Changing a minibinder against a DUF5675 protein

The starting design was a 66-residue minibinder with three helices, two of which lay against the strands and loops of its target, a DUF5675 domain-containing protein from Labilibacter marinus. All structures and binding outcomes here were computed, and none was measured.

Target sequence: MNLELFRIGSGNDSTLGVLYERQEDGRHLLCFTLEDEFRAVKRPKETRIPAGTYPLALRDVGRLHPKYAAQFPDIHQGMLWVQNVPGFEWVYLHVGNRDDDTEGCILVGDSLQQNVTEAGFLGSSRAAYRRVYPLIATAIPGGVTLTITNLDSPP

Starting design: DPDYLTVDQKKNHLNQMLNVLEAHYGSSSEEIKKIKAEVEAVIKSDSSKKELRKELDKLLDVFIEQ

Folding the sequences together gives this model.
Amino acid sequence: MNLELFRIGSGNDSTLGVLYERQEDGRHLLCFTLEDEFRAVKRPKETRIPAGTYPLALRDVGRLHPKYAAQFPDIHQGMLWVQNVPGFEWVYLHVGNRDDDTEGCILVGDSLQQNVTEAGFLGSSRAAYRRVYPLIATAIPGGVTLTITNLDSPP
Amino acid sequence: DPDYLTVDQKKNHLNQMLNVLEAHYGSSSEEIKKIKAEVEAVIKSDSSKKELRKELDKLLDVFIEQ
Repeated sequence: MNLELFRIGSGNDSTLGVLYERQEDGRHLLCFTLEDEFRAVKRPKETRIPAGTYPLALRDVGRLHPKYAAQFPDIHQGMLWVQNVPGFEWVYLHVGNRDDDTEGCILVGDSLQQNVTEAGFLGSSRAAYRRVYPLIATAIPGGVTLTITNLDSPP
Repeated sequence: DPDYLTVDQKKNHLNQMLNVLEAHYGSSSEEIKKIKAEVEAVIKSDSSKKELRKELDKLLDVFIEQ
């Protein structure tokens, strides 16, 4: 499974994106994303991860695992973990709506408020997560990569 | 079926991506005026999932050209 995240809008406090699956017949849209802002110098939990290609795994340890097992008991197997990120350890795809929720992670959602004149907001995050999670988790044993591409211009 | 979104969800994604494009780049360029008019027409019509996927790709290509 080849996931493609295109960052389309960089604000002062957030990065807006769109998540696709690359298939033989082209790109298939999955959801919107929200991440932390770009920083030339990393600040822990306040900085988006570098562009690049990362393998995904399921992580069934750590603080978020039991929390998500309780919230999503019908689908949860482990956190969707973005591996091998330089300078970042526990990057996940998870639920959340705004910059304060990211902590270096990638939030998923089905609606998007722009982050130039507005605060940046990601809506229907639980619904998007419940749809996208099983698709990715089921594919992980056969291999999943996430490629992040910067189409935005950081302020 | 590899098509994960409904017609209405694809239309919503097109509209939201267009809002982001206009917020970051304005609407004065001929490329942005053209894609905005095309997206608005596609949203209002009885577009198939395949037609909406093509329009999503065109809109993403406009972001690439910025």

The binder's opening loop set Tyr4 against the target's Glu21, His28, Leu30 and Leu135. On helix 1, His13, Met17 and Val20 covered a hydrophobic patch that included the target's Ile8, Val18, Phe32 and Leu112. Helix 3 added Leu56, Leu60, Phe63 and Ile64 alongside, while Arg53 and Asp57 formed salt bridges. Each step began from the best design so far.

The first step was Leu5Gln/His24Ser, and as a result predicted affinity was neither gained nor lost. Gln5 gave up leucine's contact with the target's Arg131 but hydrogen-bonded to the target backbone at Leu29 and Leu30. The short Ser24 lost histidine's hydrogen bond to target Asn115. Gains and losses may have cancelled, and the starting design stayed.

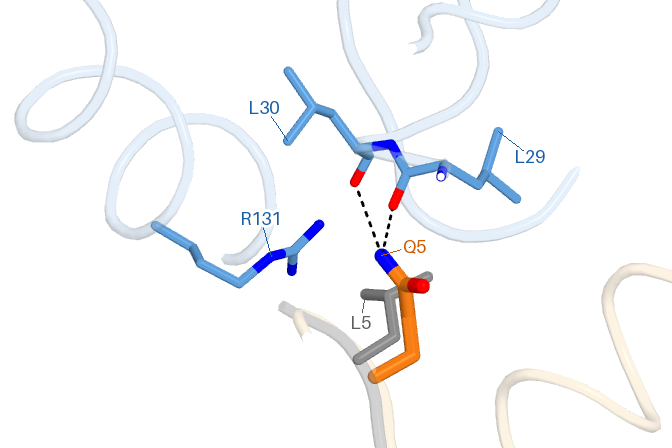
Leu5Gln beside target Leu29, Leu30 and Arg131, with the old side chain gray, the new one orange and target residues blue. The close-ups each come from a single predicted structure, whose polar contacts are dashed; only those that persist from model to model count as bonds in the text.

Pro2Arg/Glu40Lys/Asp57Asn was expected to leave binding about as it was, and was not kept. Arg2 preserved the backbone hydrogen bond to target His28 and added one to target Gln23. Asn57 exchanged a salt bridge with target Arg27 for a hydrogen bond to that residue's backbone. Position 40, on helix 2, had no lasting contact either way.

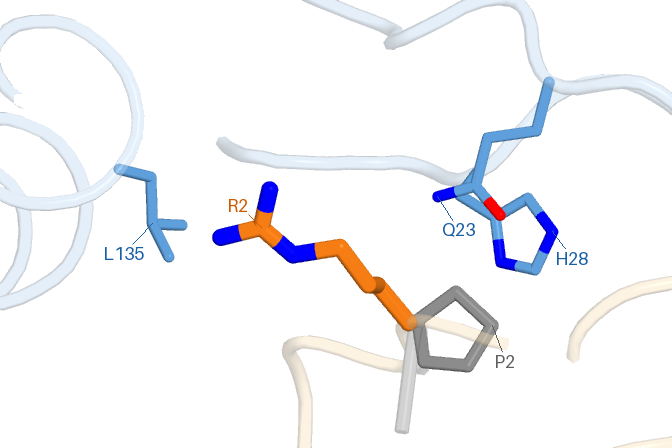
Pro2Arg with target Gln23, His28 and Leu135.

In silico, Pro2Lys/Glu30Asp/Arg53Ser did not appreciably alter affinity, so the starting design remained. Lys2 held the backbone bond to target His28, and position 30 stayed off the interface. Ser53 lost both the salt bridge to target Asp25 and the hydrogen bond to target His28. Such polar pairs compete with water and may be worth less than they look.

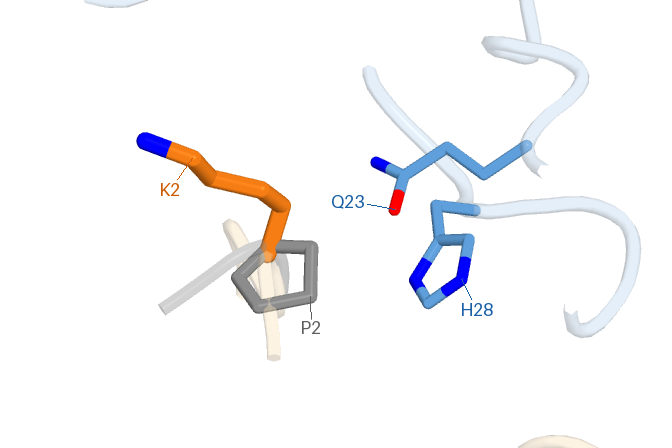
Pro2Lys with target Gln23 and His28.

A quick pass on Asp61Glu/Phe63Gly suggested a large loss of predicted binding, and the pair was dropped. Glu61 gained a salt bridge to target Arg27, but Gly63 had no ring to rest on target Ile8. Glycine may have left a gap or loosened helix 3, although the two changes were not tested apart.

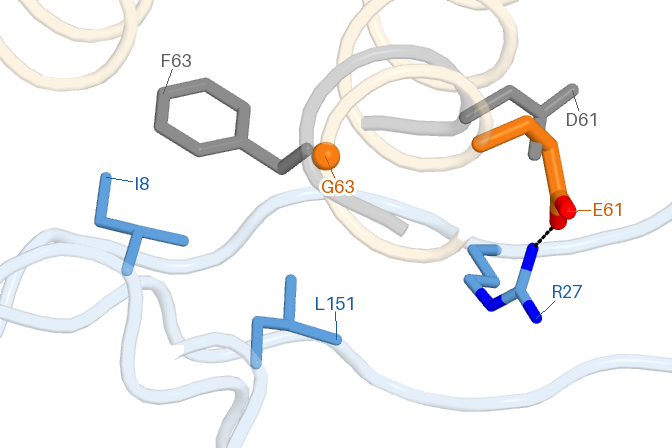
Phe63Gly and Asp61Glu with target Ile8, Arg27 and Leu151.

With Gln16Trp/Arg53Ser, modelled affinity fell far below that of the best design so far. Gln16 had leaned on target Phe32, whereas tryptophan spread across the target's Ile8, Leu16, Gly17, Leu112 and Gln114. The binder shifted, and its opening loop lost hydrogen bonds to target His28 and Glu21. Ser53 again lost arginine's contacts, but it had been tolerated earlier, so the bulky tryptophan was the likelier cause.

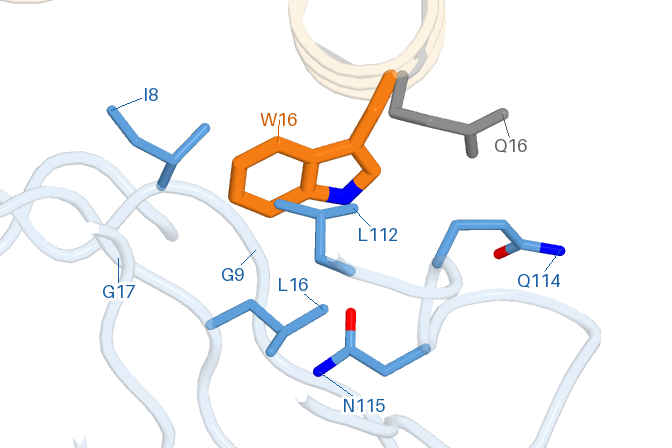
Gln16Trp with target Ile8, Leu16, Gly17, Leu112 and Gln114, the old binder laid onto the new pose.

As a result of Leu5Ile/Phe63Val, computed affinity neither rose nor fell, and both changes were set aside. Ile5 moved from target Leu29 to Leu30, and Val63 touched target Leu151 instead of Ile8. Position 63 apparently could manage with a smaller hydrophobic side chain.

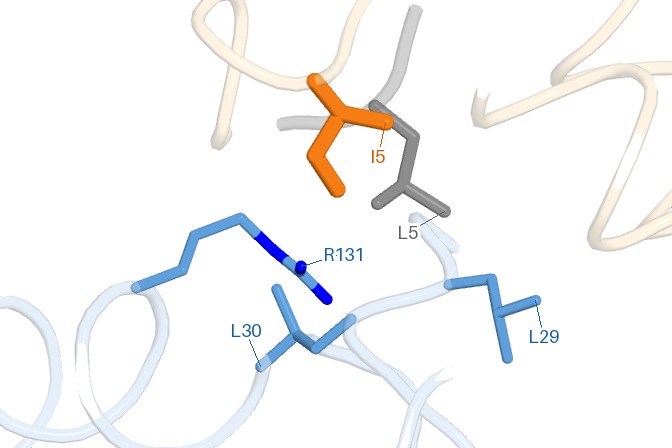
Leu5Ile with target Leu29, Leu30 and Arg131.

His13Tyr/Gln16Trp/Met17Tyr was expected to weaken binding and was discarded. Tyr13 still lay on the target's Leu29 and Phe32, and Trp16 again reached across target Ile8 and Leu112. Tyr17, however, lost methionine's hold on target Val18 and Phe32. Three large rings may have been too much for this face of the helix.

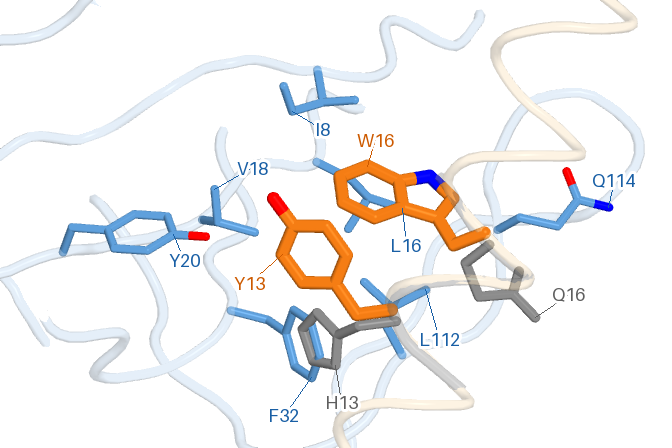
Gln16Trp and His13Tyr with target Ile8, Val18, Phe32 and Leu112, the old binder laid onto the new pose.

In silico, Pro2Lys/His24Lys/Arg53Ser left affinity about level, and the starting design stood. Lys24 left histidine's place by the target's Gly9, Ser10 and Val116 to hydrogen-bond with the backbone of target Asp152. Lys2 kept its backbone bond, and losing the Arg53 contacts again carried no evident net cost.

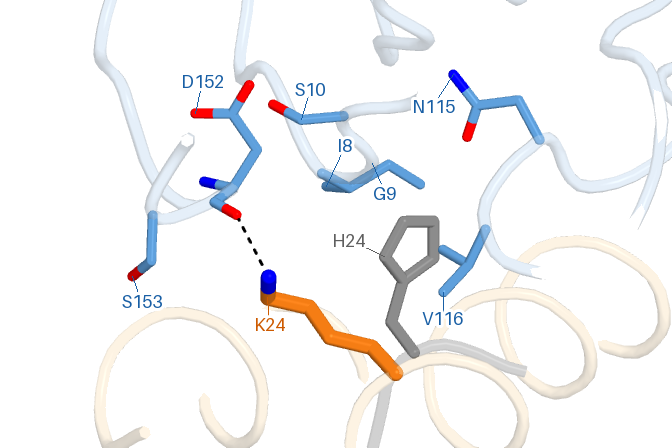
His24Lys with target Gly9, Ser10, Asn115, Val116 and Asp152.

Met17Ile/Arg53Asn/Phe63Ile seemed to hurt predicted binding and went no further. Ile17 still touched target Val18 and Phe32, Ile63 kept target Ile8 and added Leu151, and Asn53 only grazed target His28. Since losses at position 53 had been tolerated before, the contacts did not clearly explain the drop.

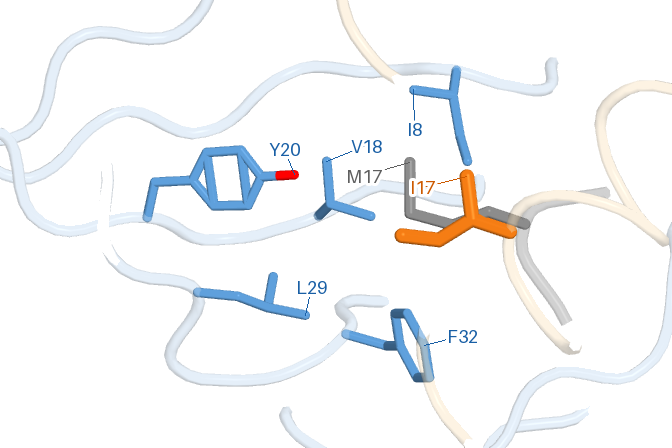
Met17Ile with target Ile8, Val18, Tyr20, Leu29 and Phe32.

After Asn12Gln/Tyr25Asn/Leu60Gln, modelled affinity was retained, with no gain to carry forward. Gln12 lost the hydrogen bond to the backbone of target Asp110, and position 25 went from marginal contact to none. Gln60 stayed against the target's Phe6, Tyr20 and Arg27 and hydrogen-bonded to that tyrosine, which may have made up for replacing a hydrophobic side chain.

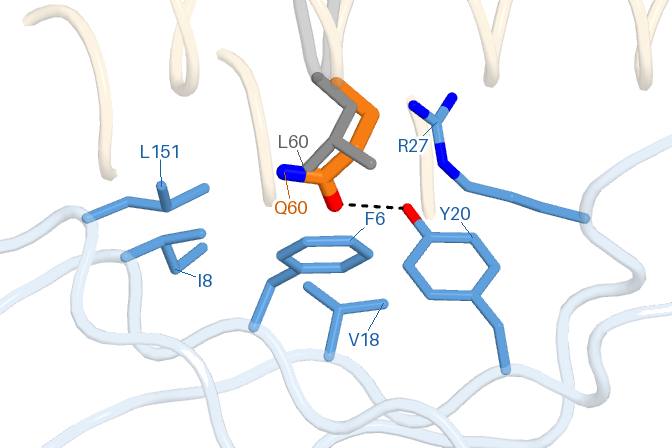
Leu60Gln with target Phe6, Tyr20, Arg27 and Leu151.

As a result of Asp1Ser/Asn19Ser/His24Arg, predicted affinity was gained, and this became the best design so far. Arg24 traded histidine's bond to target Asn115 for hydrogen bonds to target Ser153 and the target backbone at Ile8, Leu151 and Asp152. Arginine's reach and multiple donors suit such a gathering of backbone oxygens. Ser1 bonded to target Asp25, which an aspartate would tend to repel, while Ser19 remained peripheral. Both sets of new bonds plausibly helped, but no change was tested alone.

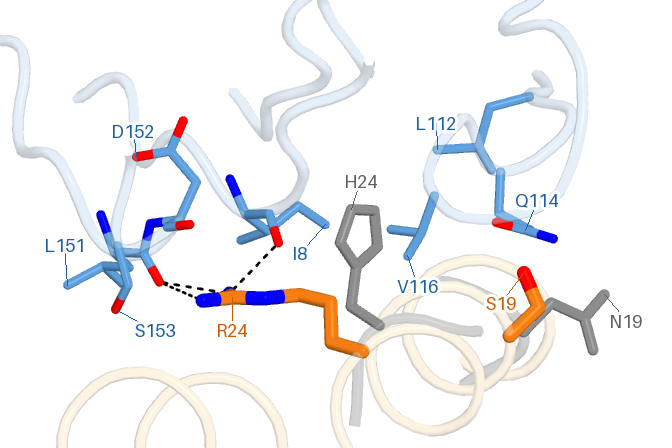
His24Arg and Asn19Ser with target Ile8, Gln114, Leu151, Asp152 and Ser153.

Ser1Arg/Val20Ser/Asp57Trp was expected to weaken binding severely and was rejected. Val20 had nestled among the target's Ile8, Leu112 and Gln114, a site that serine hardly reached, and the binder's Ala23 lost its contacts too. Arg1 gave up the bond to target Asp25, and Trp57 lay along target Arg27 without the salt bridge. Uncovering the hydrophobic patch was one likely cost.

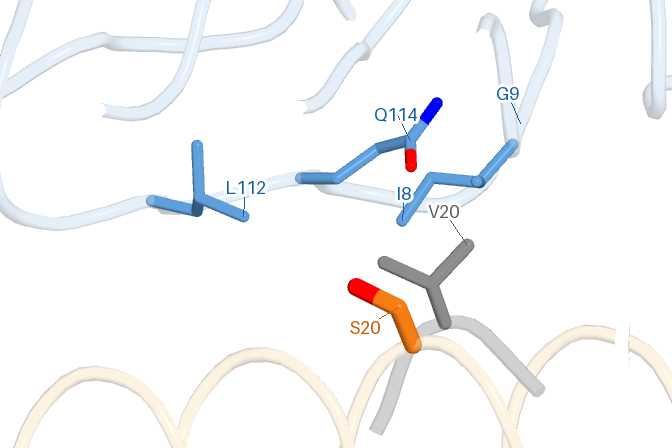
Val20Ser with target Ile8, Gly9, Leu112 and Gln114.

In silico, Gln16Gly/Asp57Asn raised affinity, and both changes were carried forward. Gly16 surrendered most of glutamine's contact with the target's Phe32, Ser111 and Leu112, but the binder's His13, a helical turn away, gained hydrogen bonds to the side chain and backbone of target Asp110. Removing bulk may have let it settle there. Asn57 again swapped the salt bridge for a bond to the backbone of target Arg27, and its share of the gain was unclear.

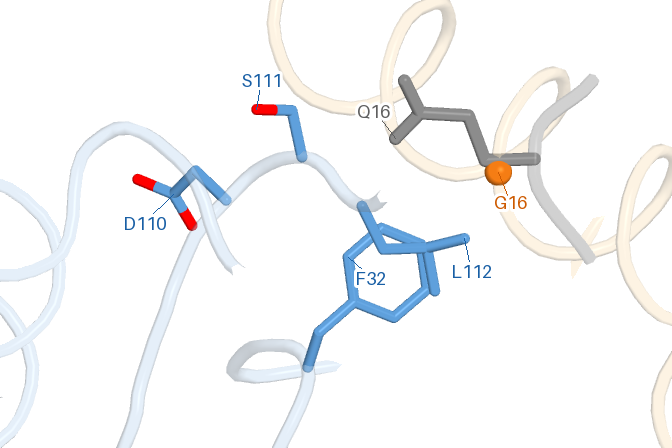
Gln16Gly with target Phe32, Asp110, Ser111 and Leu112.

A quick pass on Met17Leu/Asn57Tyr/Phe63Gln pointed to much weaker predicted binding, so none was kept. Leu17 held target Phe32 but lost Val18. Tyr57 retained the bond to target Arg27, and Gln63 put a polar amide against target Ile8 where a ring had been. Poorer hydrophobic fit at positions 17 and 63 was a plausible reason.

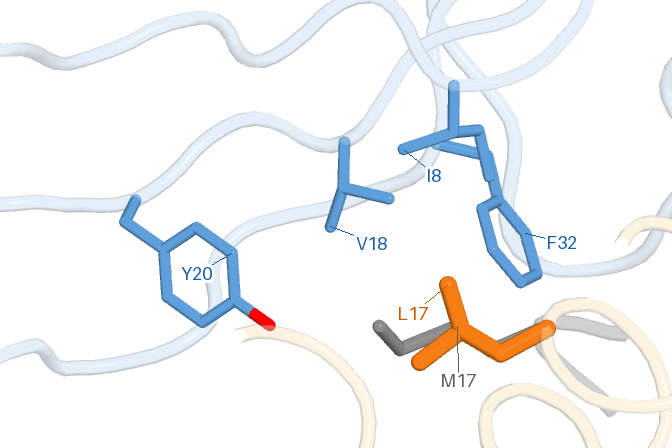
Met17Leu with target Ile8, Val18, Tyr20 and Phe32.

With Ser19Phe/Arg24Leu/Asn57Leu, modelled affinity was greatly diminished, and the best design so far stayed in place. Phe19 touched target Gln114 as serine had. Leucine side chains cannot form hydrogen bonds, so position 24 lost its links to the target backbone at Ile8 and Leu151, and position 57 its link at Arg27. The binder's Arg53 also lost bonds to target Asp25 and His28. Together these losses probably outweighed any added hydrophobic contact.

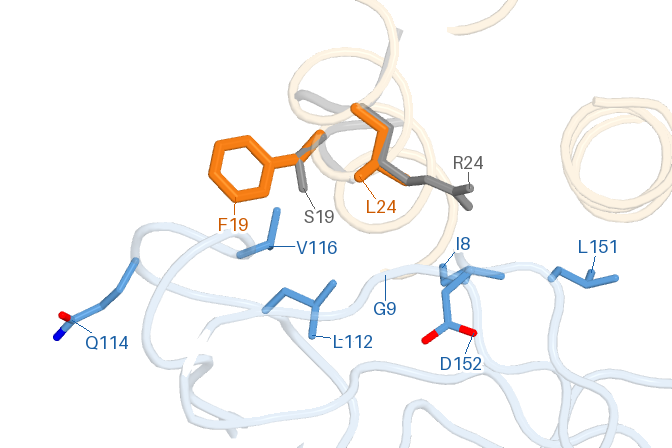
Arg24Leu and Ser19Phe with target Ile8, Gln114, Leu151 and Asp152.

As a result of Pro2Arg/Ala23Gly, computed affinity hardly moved, and the pair was not adopted. Arg2 again added a backbone bond to target Gln23, while Gly23 only brushed the target's Gln114 and Val116, where alanine had rested. Either both effects were small or they offset each other.

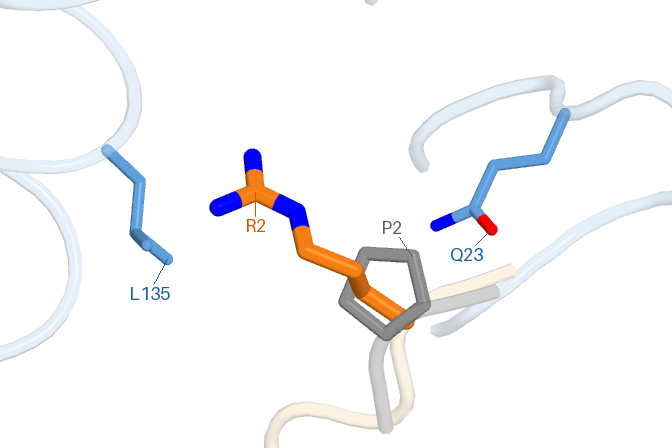
Pro2Arg with target Gln23 and Leu135.

Asn12Gly/Leu56Tyr/Leu60Met was expected to weaken binding and was left behind. Tyr56 stayed on target Leu29 and bonded to its backbone, and Met60 extended beyond the target's Phe6 and Tyr20 to Ile8 and Val18. Position 12 made little contact before or after, while the binder's Leu5 lost target Arg131. The contacts gave no clear explanation, though crowding or another glycine in helix 1 may have contributed.

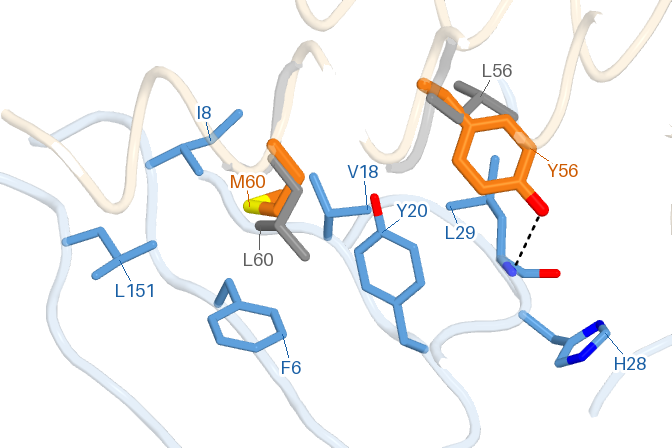
Leu60Met and Leu56Tyr with target Phe6, Ile8, Val18, Tyr20 and Leu29.

The best design overall carried Asp1Ser/Gln16Gly/Asn19Ser/His24Arg/Asp57Asn. It was predicted to bind better than the starting design, with a confidently modelled interface.

Final design: SPDYLTVDQKKNHLNGMLSVLEARYGSSSEEIKKIKAEVEAVIKSDSSKKELRKELNKLLDVFIEQ

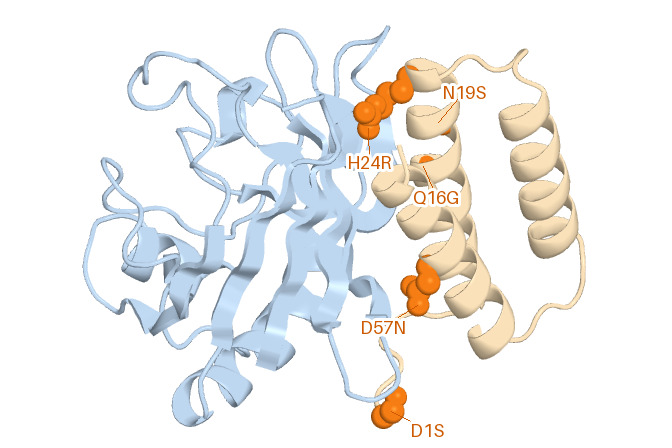
The whole final complex, with the target pale blue, the binder pale orange and the side chains that differ from the start as orange spheres.

The predictions favored a hydrophobic center of moderate bulk: Met17 on the target's Val18 and Phe32, Val20 on its Ile8 and Leu112, and Leu56, Leu60 and Phe63 alongside. In combination with other changes, position 60 tolerated glutamine and position 63 valine, whereas every design that replaced Met17 fared worse.

Around that center, they favored side chains that could hydrogen-bond to the target backbone: Arg24 to target Ile8 and Leu151, His13 to target Asp110, and Asn57 to target Arg27. The best design also had glycine at position 16, with Ser1 and Tyr4 tying down the opening loop, while positions 2 and 53 were fairly forgiving. The changes to avoid, with the caution that each came in company, were tryptophan at 16, serine at 20, leucine at 24, large hydrophobic or aromatic residues at 57, and glycine or glutamine at 63.